Side-chain requirements of an antibody Fv directed at a bacterial thioredoxin family protein

The site on this bacterial thioredoxin family protein poses a problem of mixed chemistry. Small and nonpolar residues lie among acidic and basic ones, spread over helices, strands and loops. A binder must cover the nonpolar surface while finding partners for the polar groups it shields from water. All structures and binding outcomes described here come from computation, not measurement.

Target sequence: MLKEINEACLDGFLVHPVAVLIFSSPWCTSCKKLATSLEGLCRRLESRVAFGMCDISANPSIPSKMQVFSVPALIVFKEGREVRRLQGQASEAEISKALEVYL

Starting Fv: VH: QVQLVQSGAEVKKPGASVKVSCKASGYTFTDFYIHWVRQAPGQGLEWMGWIDPEDGETNYAQKFQGRVTMTRDTSISTAYMELSRLRSDDTAVYYCARSIKIYYGGKYFVFRYWGQGTLVTVSS VL: DIQMTQSPSSLSASVGDRVTITCRASQSITDYLNWYQQKPGKAPKLLIYAADSLRSGVPSRFSGSGSGTDFTLTISSLQPEDFATYYCQQGGSDYVTFGQGTKVEIK

This is the structural model for those sequences.
């Protein structure tokens, strides 16, 4: 299950050694497909990677400060700094490969 | 491996200054804050301030304002803390510690890595 | 300034006991609270960050809970190597504040 990320918990989420933030909205069918496709990866990596989800309609300030202008989007952070960004639909394999070098 | 290695113990007289070094390795030095924290014998931890090694910006605890100077040398990945006008109650172990810099300016300081500590003794 | 008050200041317990240490902030710090263990002559060691996140390599008998102003560190089954002083620390403001520490002694 992806942790919901809002302003109150954002900085605590970002201090994880590796964190993945997924941007979505309630009306985004492809966001739901992405979240579903990632369930296995999230379970396999939950001790090593913090996975979170930001609803851009409920939390507009977060995508604004991170310059996320469309969903789905995914940002990989290492030690609080963005190291990779994937826009649009991405496969579990593509996301797993993007994370590999930072683990 | 991230390491913070501090300079050796110092003995000083009241009124003198001390400069403690903290050499960082195993990471990009300018990407993280360096904090200084001291601990008097038998006492708790007391935060002194931080330096951003990228631009040299500092933020000092009010108690030490005017007496502490934090600097760095990025060419050798080393941070420094200098405390002036020493008194006997400055006798303490001085630690350096690293925290992340959240890129949009968010602030949450977590100290995963610490130096081994430097004992500074101030006695007449 | 945000004040951090730990309770108790010291305690004695037996191996196998459940130990609870509390930390109260003078104003809300959301979940920006860390716990450290310090043994004599050593630097502090991070155990828990973001109130309840266990640092990799820390034994699972350690856990944290709380948010806002009230936080708890729990050791579910005390071991001989857990003799130490424990500090909470708020880190979500322009400055850092530590609690005064809790010394845990093993009987």
């Amino acid at each position: 299950m992806l942790k919901e990320i809002n302003e109150a918990c954002l900085d605590g989420f970002l201090v994880h050694p590796v964190a993945v933030l997924i941007f979505s909205s309630p009306w985004c069918t492809s966001c739901k497909k992405l979240a579903t496709s990632l369930e296995g990866l999230c379970r396999r990596l939950e001790s090593r990677v913090a996975f979170g989800m930001c609803d851009i309609s409920a939390n507009p300030s977060i995508p604004s400060k991170m310059q996320v202008f469309s969903v789905p989007a995914l940002i990989v952070f290492k030690e609080g700094r963005e190291v990779r960004r994937l826009q649009g639909q991405a496969s579990e394999a593509e996301i797993s490969k993007a994370l590999e070098v930072y683990l | 491996q991230v390491q913070l290695v501090q300079s050796g113990a110092e003995v000083k007289k009241p009124g003198a200054s001390v400069k403690v070094s903290c050499k960082a390795s195993g990471y990009t030095f300018t990407d993280f804050y360096i904090h200084w924290v001291r601990q008097a014998p038998g006492q708790g931890l007391e935060w002194m301030g931080w330096i951003d090694p990228e631009d040299g910006e500092t933020n000092y605890a009010q108690k030490f304002q005017g007496r502490v100077t934090m600097t760095r040398d990025t060419s050798i990945s080393t941070a420094y803390m200098e405390l002036s006008r020493l008194r006997s109650d400055d006798t303490a172990v001085y630690y350096c510690a690293r925290s992340i810099k959240i890129y949009y300016g968010g602030k949450y300081f977590v100290f995963r890595y610490w130096g081994q500590g430097t004992l500074v003794t101030v006695s007449s | 300034d945000i004040q951090m008050t730990q309770s108790p200041s010291s305690l004695s317990a037996s191996v196998g006991d459940r130990v609870t240490i509390t930390c109260r902030a003078s104003q809300s710090i959301t979940d920006y609270l860390n716990w450290y263990q310090q043994k004599p002559g050593k630097a502090p060691k991070l155990l828990i960050y973001a109130a309840d996140s266990l640092r990799s390599g820390v034994p699972s008998r350690f856990s944290g809970s709380g948010s806002g102003t009230d936080f708890t560190l729990t050791i579910s089954s005390l071991q001989p190597e857990d003799f130490a002083t424990y500090y909470c620390q708020q880190g979500g403001s322009d400055y850092v504040t530590f609690g005064q520490g809790t010394k845990v002694e093993i009987k």

Numbering is sequential along each chain. Antibody residues are marked VH or VL, and unmarked residues belong to the target. In the starting model, CDR-H3 reaches Asp11, Leu14, Val15, Lys65, Met66, Phe77 and Glu79. CDR-H1 meets Glu79 and Arg81, while VL lies against Ala8, Asp11, Gly12, Val15 and His16. Each mutant is made from the running best and compared with it.

(1) VL Thr30Tyr replaces a CDR-L1 residue that only grazes Ala8. The modelled interface improves, and the mutant becomes the running best. The tyrosine packs against Ala8, probably because its ring spans a gap that threonine is too short to fill.

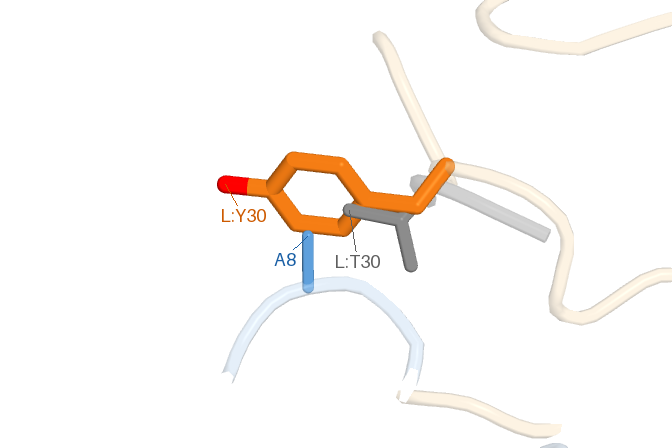
VL Thr30Tyr beside Ala8, with the old side chain in gray, the new one in orange and the target in blue. Here and below, any dashes link polar atoms that lie close in one sampled model; the text counts only contacts that most of the models share.

(2) VH Tyr103Trp/VL Tyr49Gln alters a CDR-H3 tyrosine resting on Phe77 and a framework tyrosine that packs on Val15 and His16 and hydrogen-bonds to the latter. Predicted affinity decreases sharply, and the pair is discarded. No reliable pose emerges, so new contacts cannot be assigned. Crowding by tryptophan and loss of the ring over Val15 are both plausible causes.

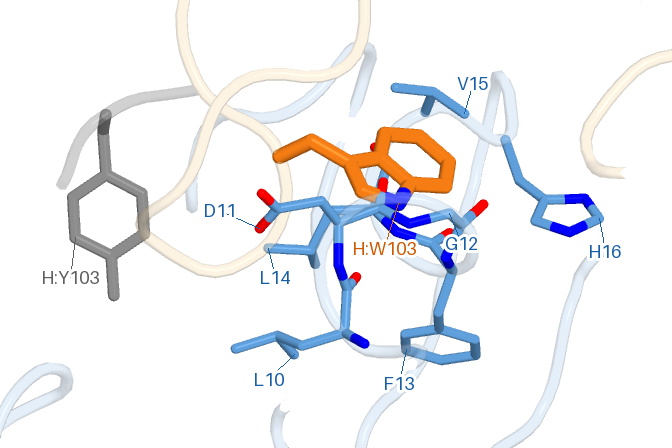
VH Tyr103Trp laid onto the earlier design's pose, with Leu10 through His16.

(3) VH Ile100Ala shortens a CDR-H3 side chain that packs against Val15 and Glu79. The mutation is predicted to be strongly deleterious and is not kept. The mutant cannot be placed on the target with confidence. A methyl group is presumably too small to bridge these two residues.

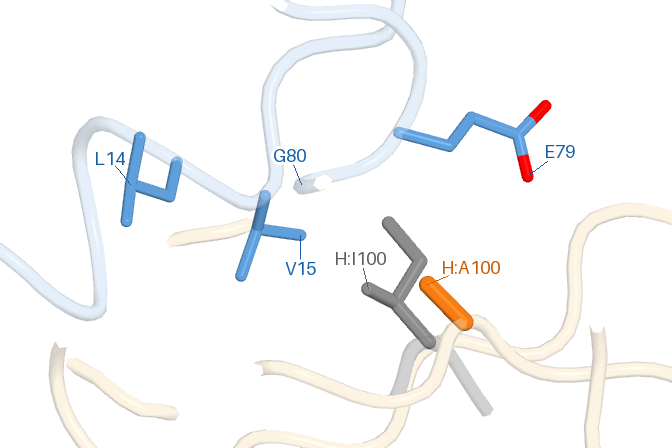
VH Ile100Ala with Leu14, Val15, Glu79 and Gly80.

(4) VH Phe32Tyr/VH Tyr103Gln changes the CDR-H1 ring lying on Glu79 and the tyrosine on Phe77. The modelled interface improves greatly, and both mutations enter the running best. VH Tyr32 keeps its packing and adds a hydrogen bond to Glu79. VH Gln103 forms a backbone-to-backbone hydrogen bond with Gly80, packs on Arg81 and bonds to the Glu82 backbone. Nearby, VH Ile102 gains Leu14 and Val15, while VH Tyr104 leaves Leu10, Asp11 and Leu14 and picks up Phe77. The loop seems to settle into a better fit, although the two mutations' shares cannot be separated.

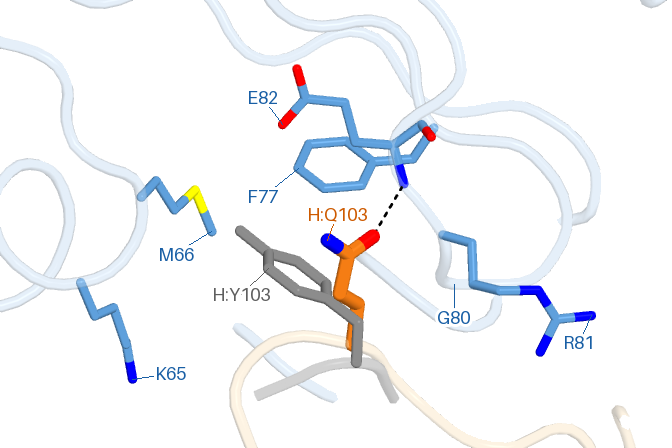
VH Tyr103Gln with Lys65, Met66, Phe77 and Gly80 through Glu82.

(5) VH Tyr32Gln/VL Asp31Pro removes the tyrosine bonded to Glu79 and a CDR-L1 salt bridge to Lys3. The pair is predicted to be neutral, so the running best stands. The glutamine bonds to the Glu79 backbone, the proline merely brushes Ala8, and VL contacts with Ala8 and Gly12 are lost. VH Tyr104 gains a backbone hydrogen bond to Lys65, and the backbone bond to Asp11 passes from VH Lys107 to VH Gly106. Gains and losses may cancel.

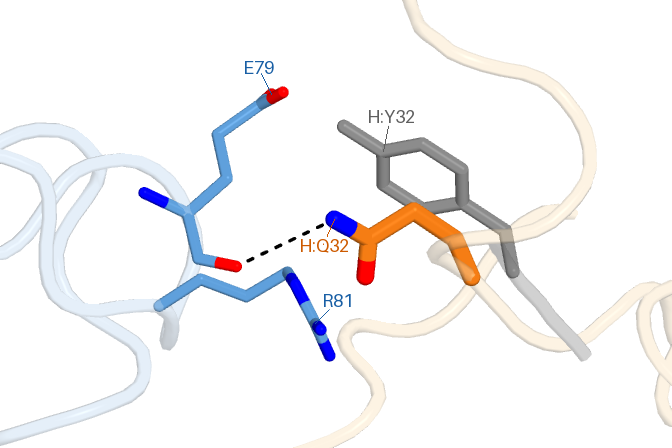
VH Tyr32Gln with Glu79 and Arg81.

(6) VH Gln103Thr replaces the glutamine that engages Gly80, Arg81 and the Glu82 backbone. Predicted affinity decreases, and glutamine stays. Threonine preserves only the main-chain bond to Gly80, its short, branched side chain apparently unable to reach the other two residues.

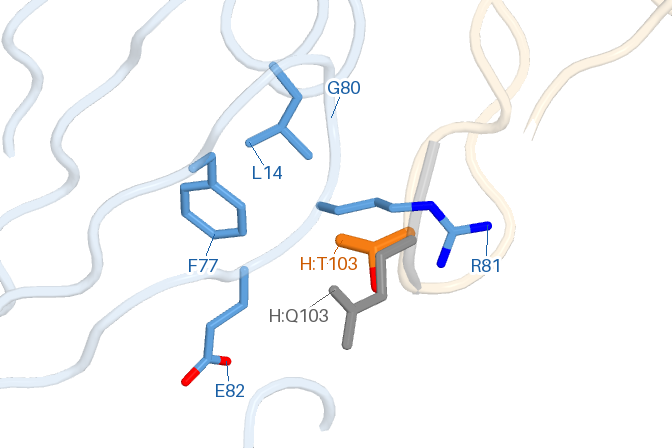
VH Gln103Thr with Leu14, Phe77 and Gly80 through Glu82.

(7) VH Tyr104Phe/VH Gly106Ala alters a tyrosine that packs on Lys65, Met66 and Phe77 and hydrogen-bonds to Glu82, together with a glycine that skims Asp11. The modelled interface deteriorates, and neither mutation is retained. Phenylalanine keeps the packing and gains a backbone bond to Lys65 but loses the Glu82 bond. The alanine takes over the backbone bond to Asp11 from VH Lys107. Either the missing hydroxyl or a less flexible loop could be responsible.

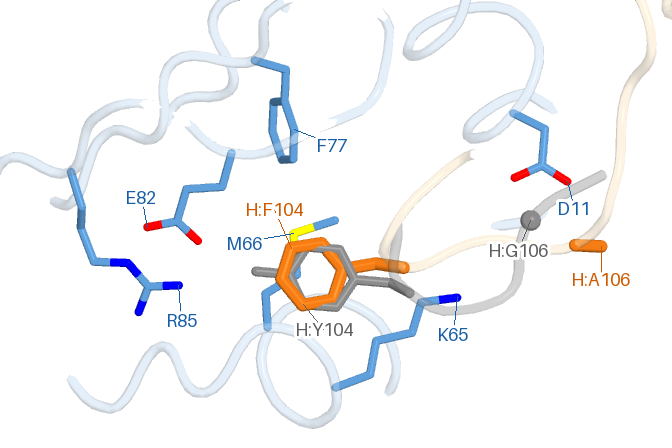
VH Tyr104Phe/VH Gly106Ala with Asp11, Lys65, Met66, Phe77, Glu82 and Arg85.

(8) VH Gln103Arg puts a positive charge in place of the amide-bearing residue that contacts Gly80, Arg81 and Glu82. This is predicted to be deleterious, leaving the running best unchanged. Arginine keeps the Gly80 bond and forms a salt bridge with Glu82, but the Arg81 packing and Glu82 backbone bond disappear, as does the bond from VH Lys107 to Asp11. The ion pair seems a poor exchange for glutamine's fit.

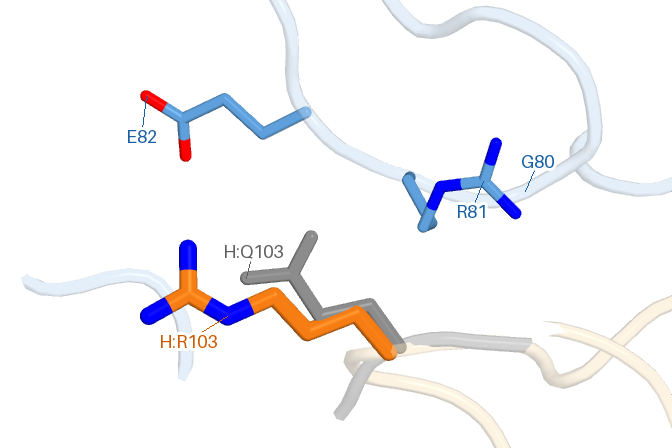
VH Gln103Arg with Gly80, Arg81 and Glu82.

(9) VH Ile100Leu/VH Tyr104Phe changes the isoleucine on Val15 and Glu79 and the tyrosine that covers Lys65, Met66 and Phe77 and bonds to Glu82. Predicted affinity is essentially unchanged, and the pair is not adopted. Both replacements preserve the packing, though the Glu82 bond is lost and VH Asp31 gives up its packing and salt bridge with Arg81. The hydroxyl thus looks dispensable, which casts suspicion on VH Gly106Ala in mutant 7 without isolating it.

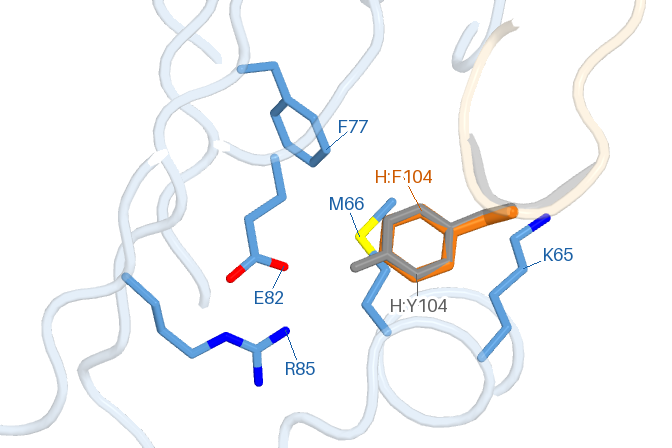
VH Tyr104Phe with Lys65, Met66, Phe77, Glu82 and Arg85.

(10) VL Tyr30His exchanges the ring that lies on Ala8 for a smaller one. The modelled interface holds steady, and tyrosine remains. Histidine also packs on Ala8, suggesting that either flat ring gives enough reach.

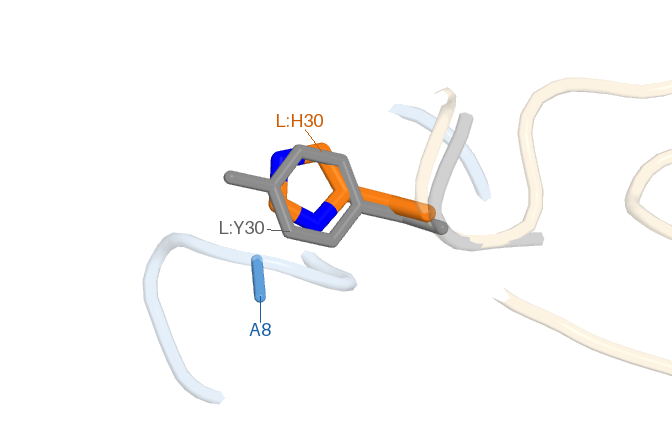
VL Tyr30His beside Ala8.

(11) VL Tyr32Lys replaces a CDR-L1 tyrosine that packs on Asp11 and Gly12 and hydrogen-bonds to the Ala8 backbone. Predicted affinity increases, making this the running best. Lysine gives up Ala8 and Gly12 but packs on Asp11 and forms a salt bridge with it. A complementary charge probably serves this partly covered carboxylate better than a ring does.

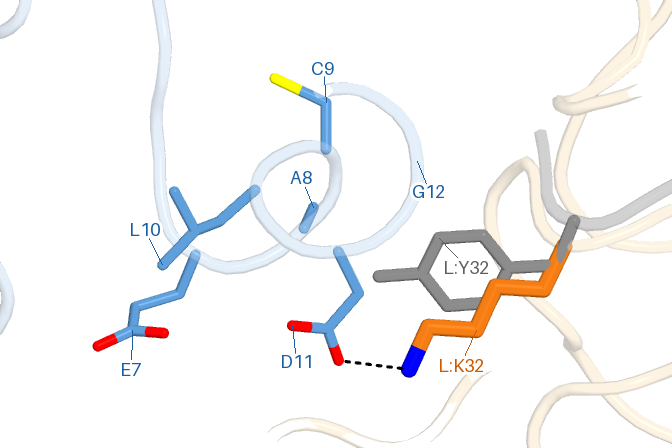
VL Tyr32Lys with Glu7 through Gly12.

(12) VH Ile100Tyr enlarges the side chain set against Val15 and Glu79. The mutation is predicted to be neutral and is not carried forward. Tyrosine packs on both residues, while VH Tyr104 gains a backbone bond to Lys65 and VH Gly106 replaces VH Lys107 in bonding to Asp11. Taken with the alanine and leucine mutants, this suggests that sufficient bulk matters more than exact shape.

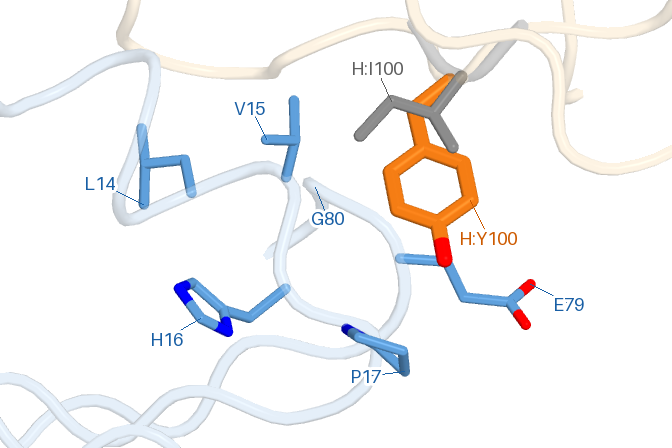
VH Ile100Tyr with Leu14 through Pro17, Glu79 and Gly80.

(13) VH Ile102Gly/VH Arg112Ser truncates two CDR-H3 residues. The isoleucine packs on Asp11, Leu14 and Val15, and the arginine lies on Pro17 and bonds to the Val15 backbone. The modelled interface deteriorates, so both original residues stay. Glycine makes only a glancing contact with Gly80, serine makes no lasting contact, and VH Lys107 loses its bond to Asp11. Reduced coverage around Val15 is the likely cost, but it cannot be assigned to one mutation.

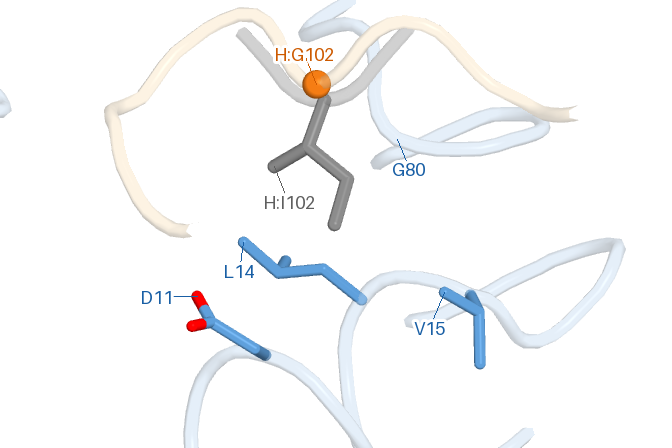
VH Ile102Gly with Asp11, Leu14, Val15 and Gly80.

(14) VH Tyr32Leu/VL Lys32Tyr replaces the tyrosine bonded to Glu79 and the lysine paired with Asp11. The combination is predicted to be deleterious and is dropped. Leucine scarcely reaches Glu79, the restored tyrosine regains its earlier contacts in place of the salt bridge, and VH Ile102 loses Val15. Undoing mutant 11 probably explains part of the decline, and leaving Glu79 without this hydrogen bond may add to it.

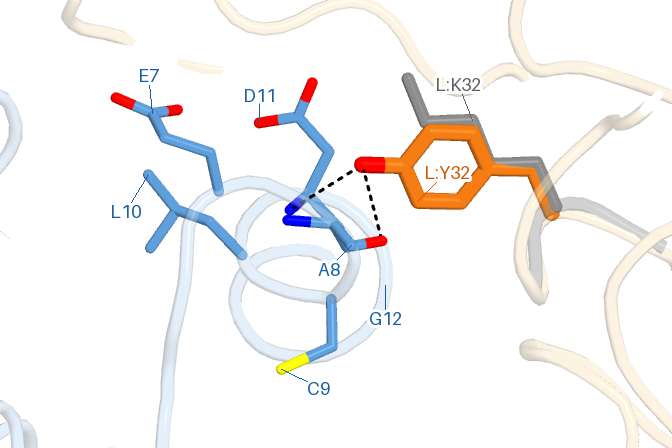
VL Lys32Tyr with Glu7 through Gly12.

(15) VH Asp31Gly removes the side chain of a CDR-H1 residue that packs on Arg81 and bonds to it through the backbone. Predicted affinity hardly moves, and aspartate is kept. Glycine preserves the backbone bond, so the side chain appears to contribute little.

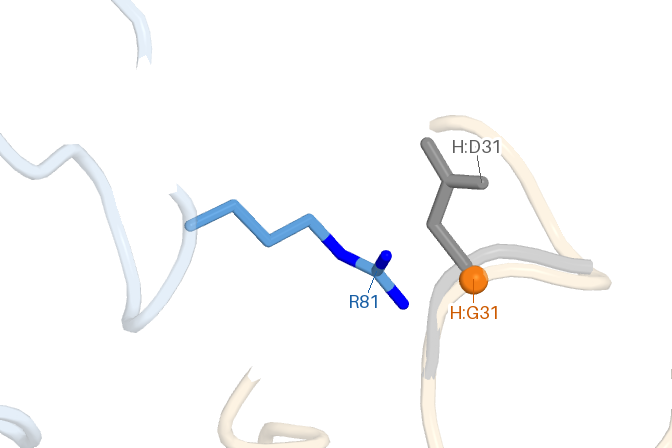
VH Asp31Gly beside Arg81.

The best design overall is mutant 11, which carries VH Phe32Tyr/VH Tyr103Gln/VL Thr30Tyr/VL Tyr32Lys. Its interface is modelled with confidence, and its predicted affinity is much higher than that of the starting Fv.

Final Fv: VH: QVQLVQSGAEVKKPGASVKVSCKASGYTFTDYYIHWVRQAPGQGLEWMGWIDPEDGETNYAQKFQGRVTMTRDTSISTAYMELSRLRSDDTAVYYCARSIKIQYGGKYFVFRYWGQGTLVTVSS VL: DIQMTQSPSSLSASVGDRVTITCRASQSIYDKLNWYQQKPGKAPKLLIYAADSLRSGVPSRFSGSGSGTDFTLTISSLQPEDFATYYCQQGGSDYVTFGQGTKVEIK

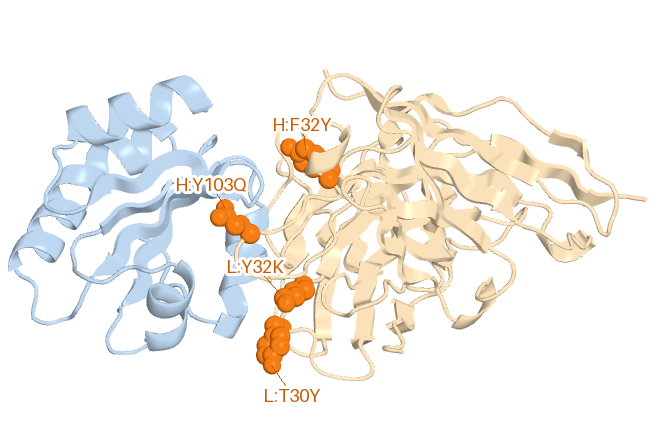
The final complex, with the target in pale blue, the Fv in pale orange and side chains that differ from the start as orange spheres.

The predictions favor a binder that covers the nonpolar surface around Val15 and matches the polar groups bordering it. VH position 100 needs a substantial side chain, with isoleucine, leucine and tyrosine all accommodated. VH Ile102, VH Arg112 and VL Tyr49 are best preserved, although each was changed only as part of a pair. An aromatic ring at VH 104 covers Lys65, Met66 and Phe77, and a ring at VL 30 suits Ala8. Among the polar contacts, the models prefer lysine at VL 32 for Asp11, glutamine at VH 103 for Gly80 through Glu82 and, less certainly, a hydrogen-bond donor at VH 32 for Glu79. The side chain at VH 31 matters little. They disfavor alanine at VH 100, threonine or arginine at VH 103 and, on paired evidence only, tryptophan at VH 103 and alanine in place of VH Gly106.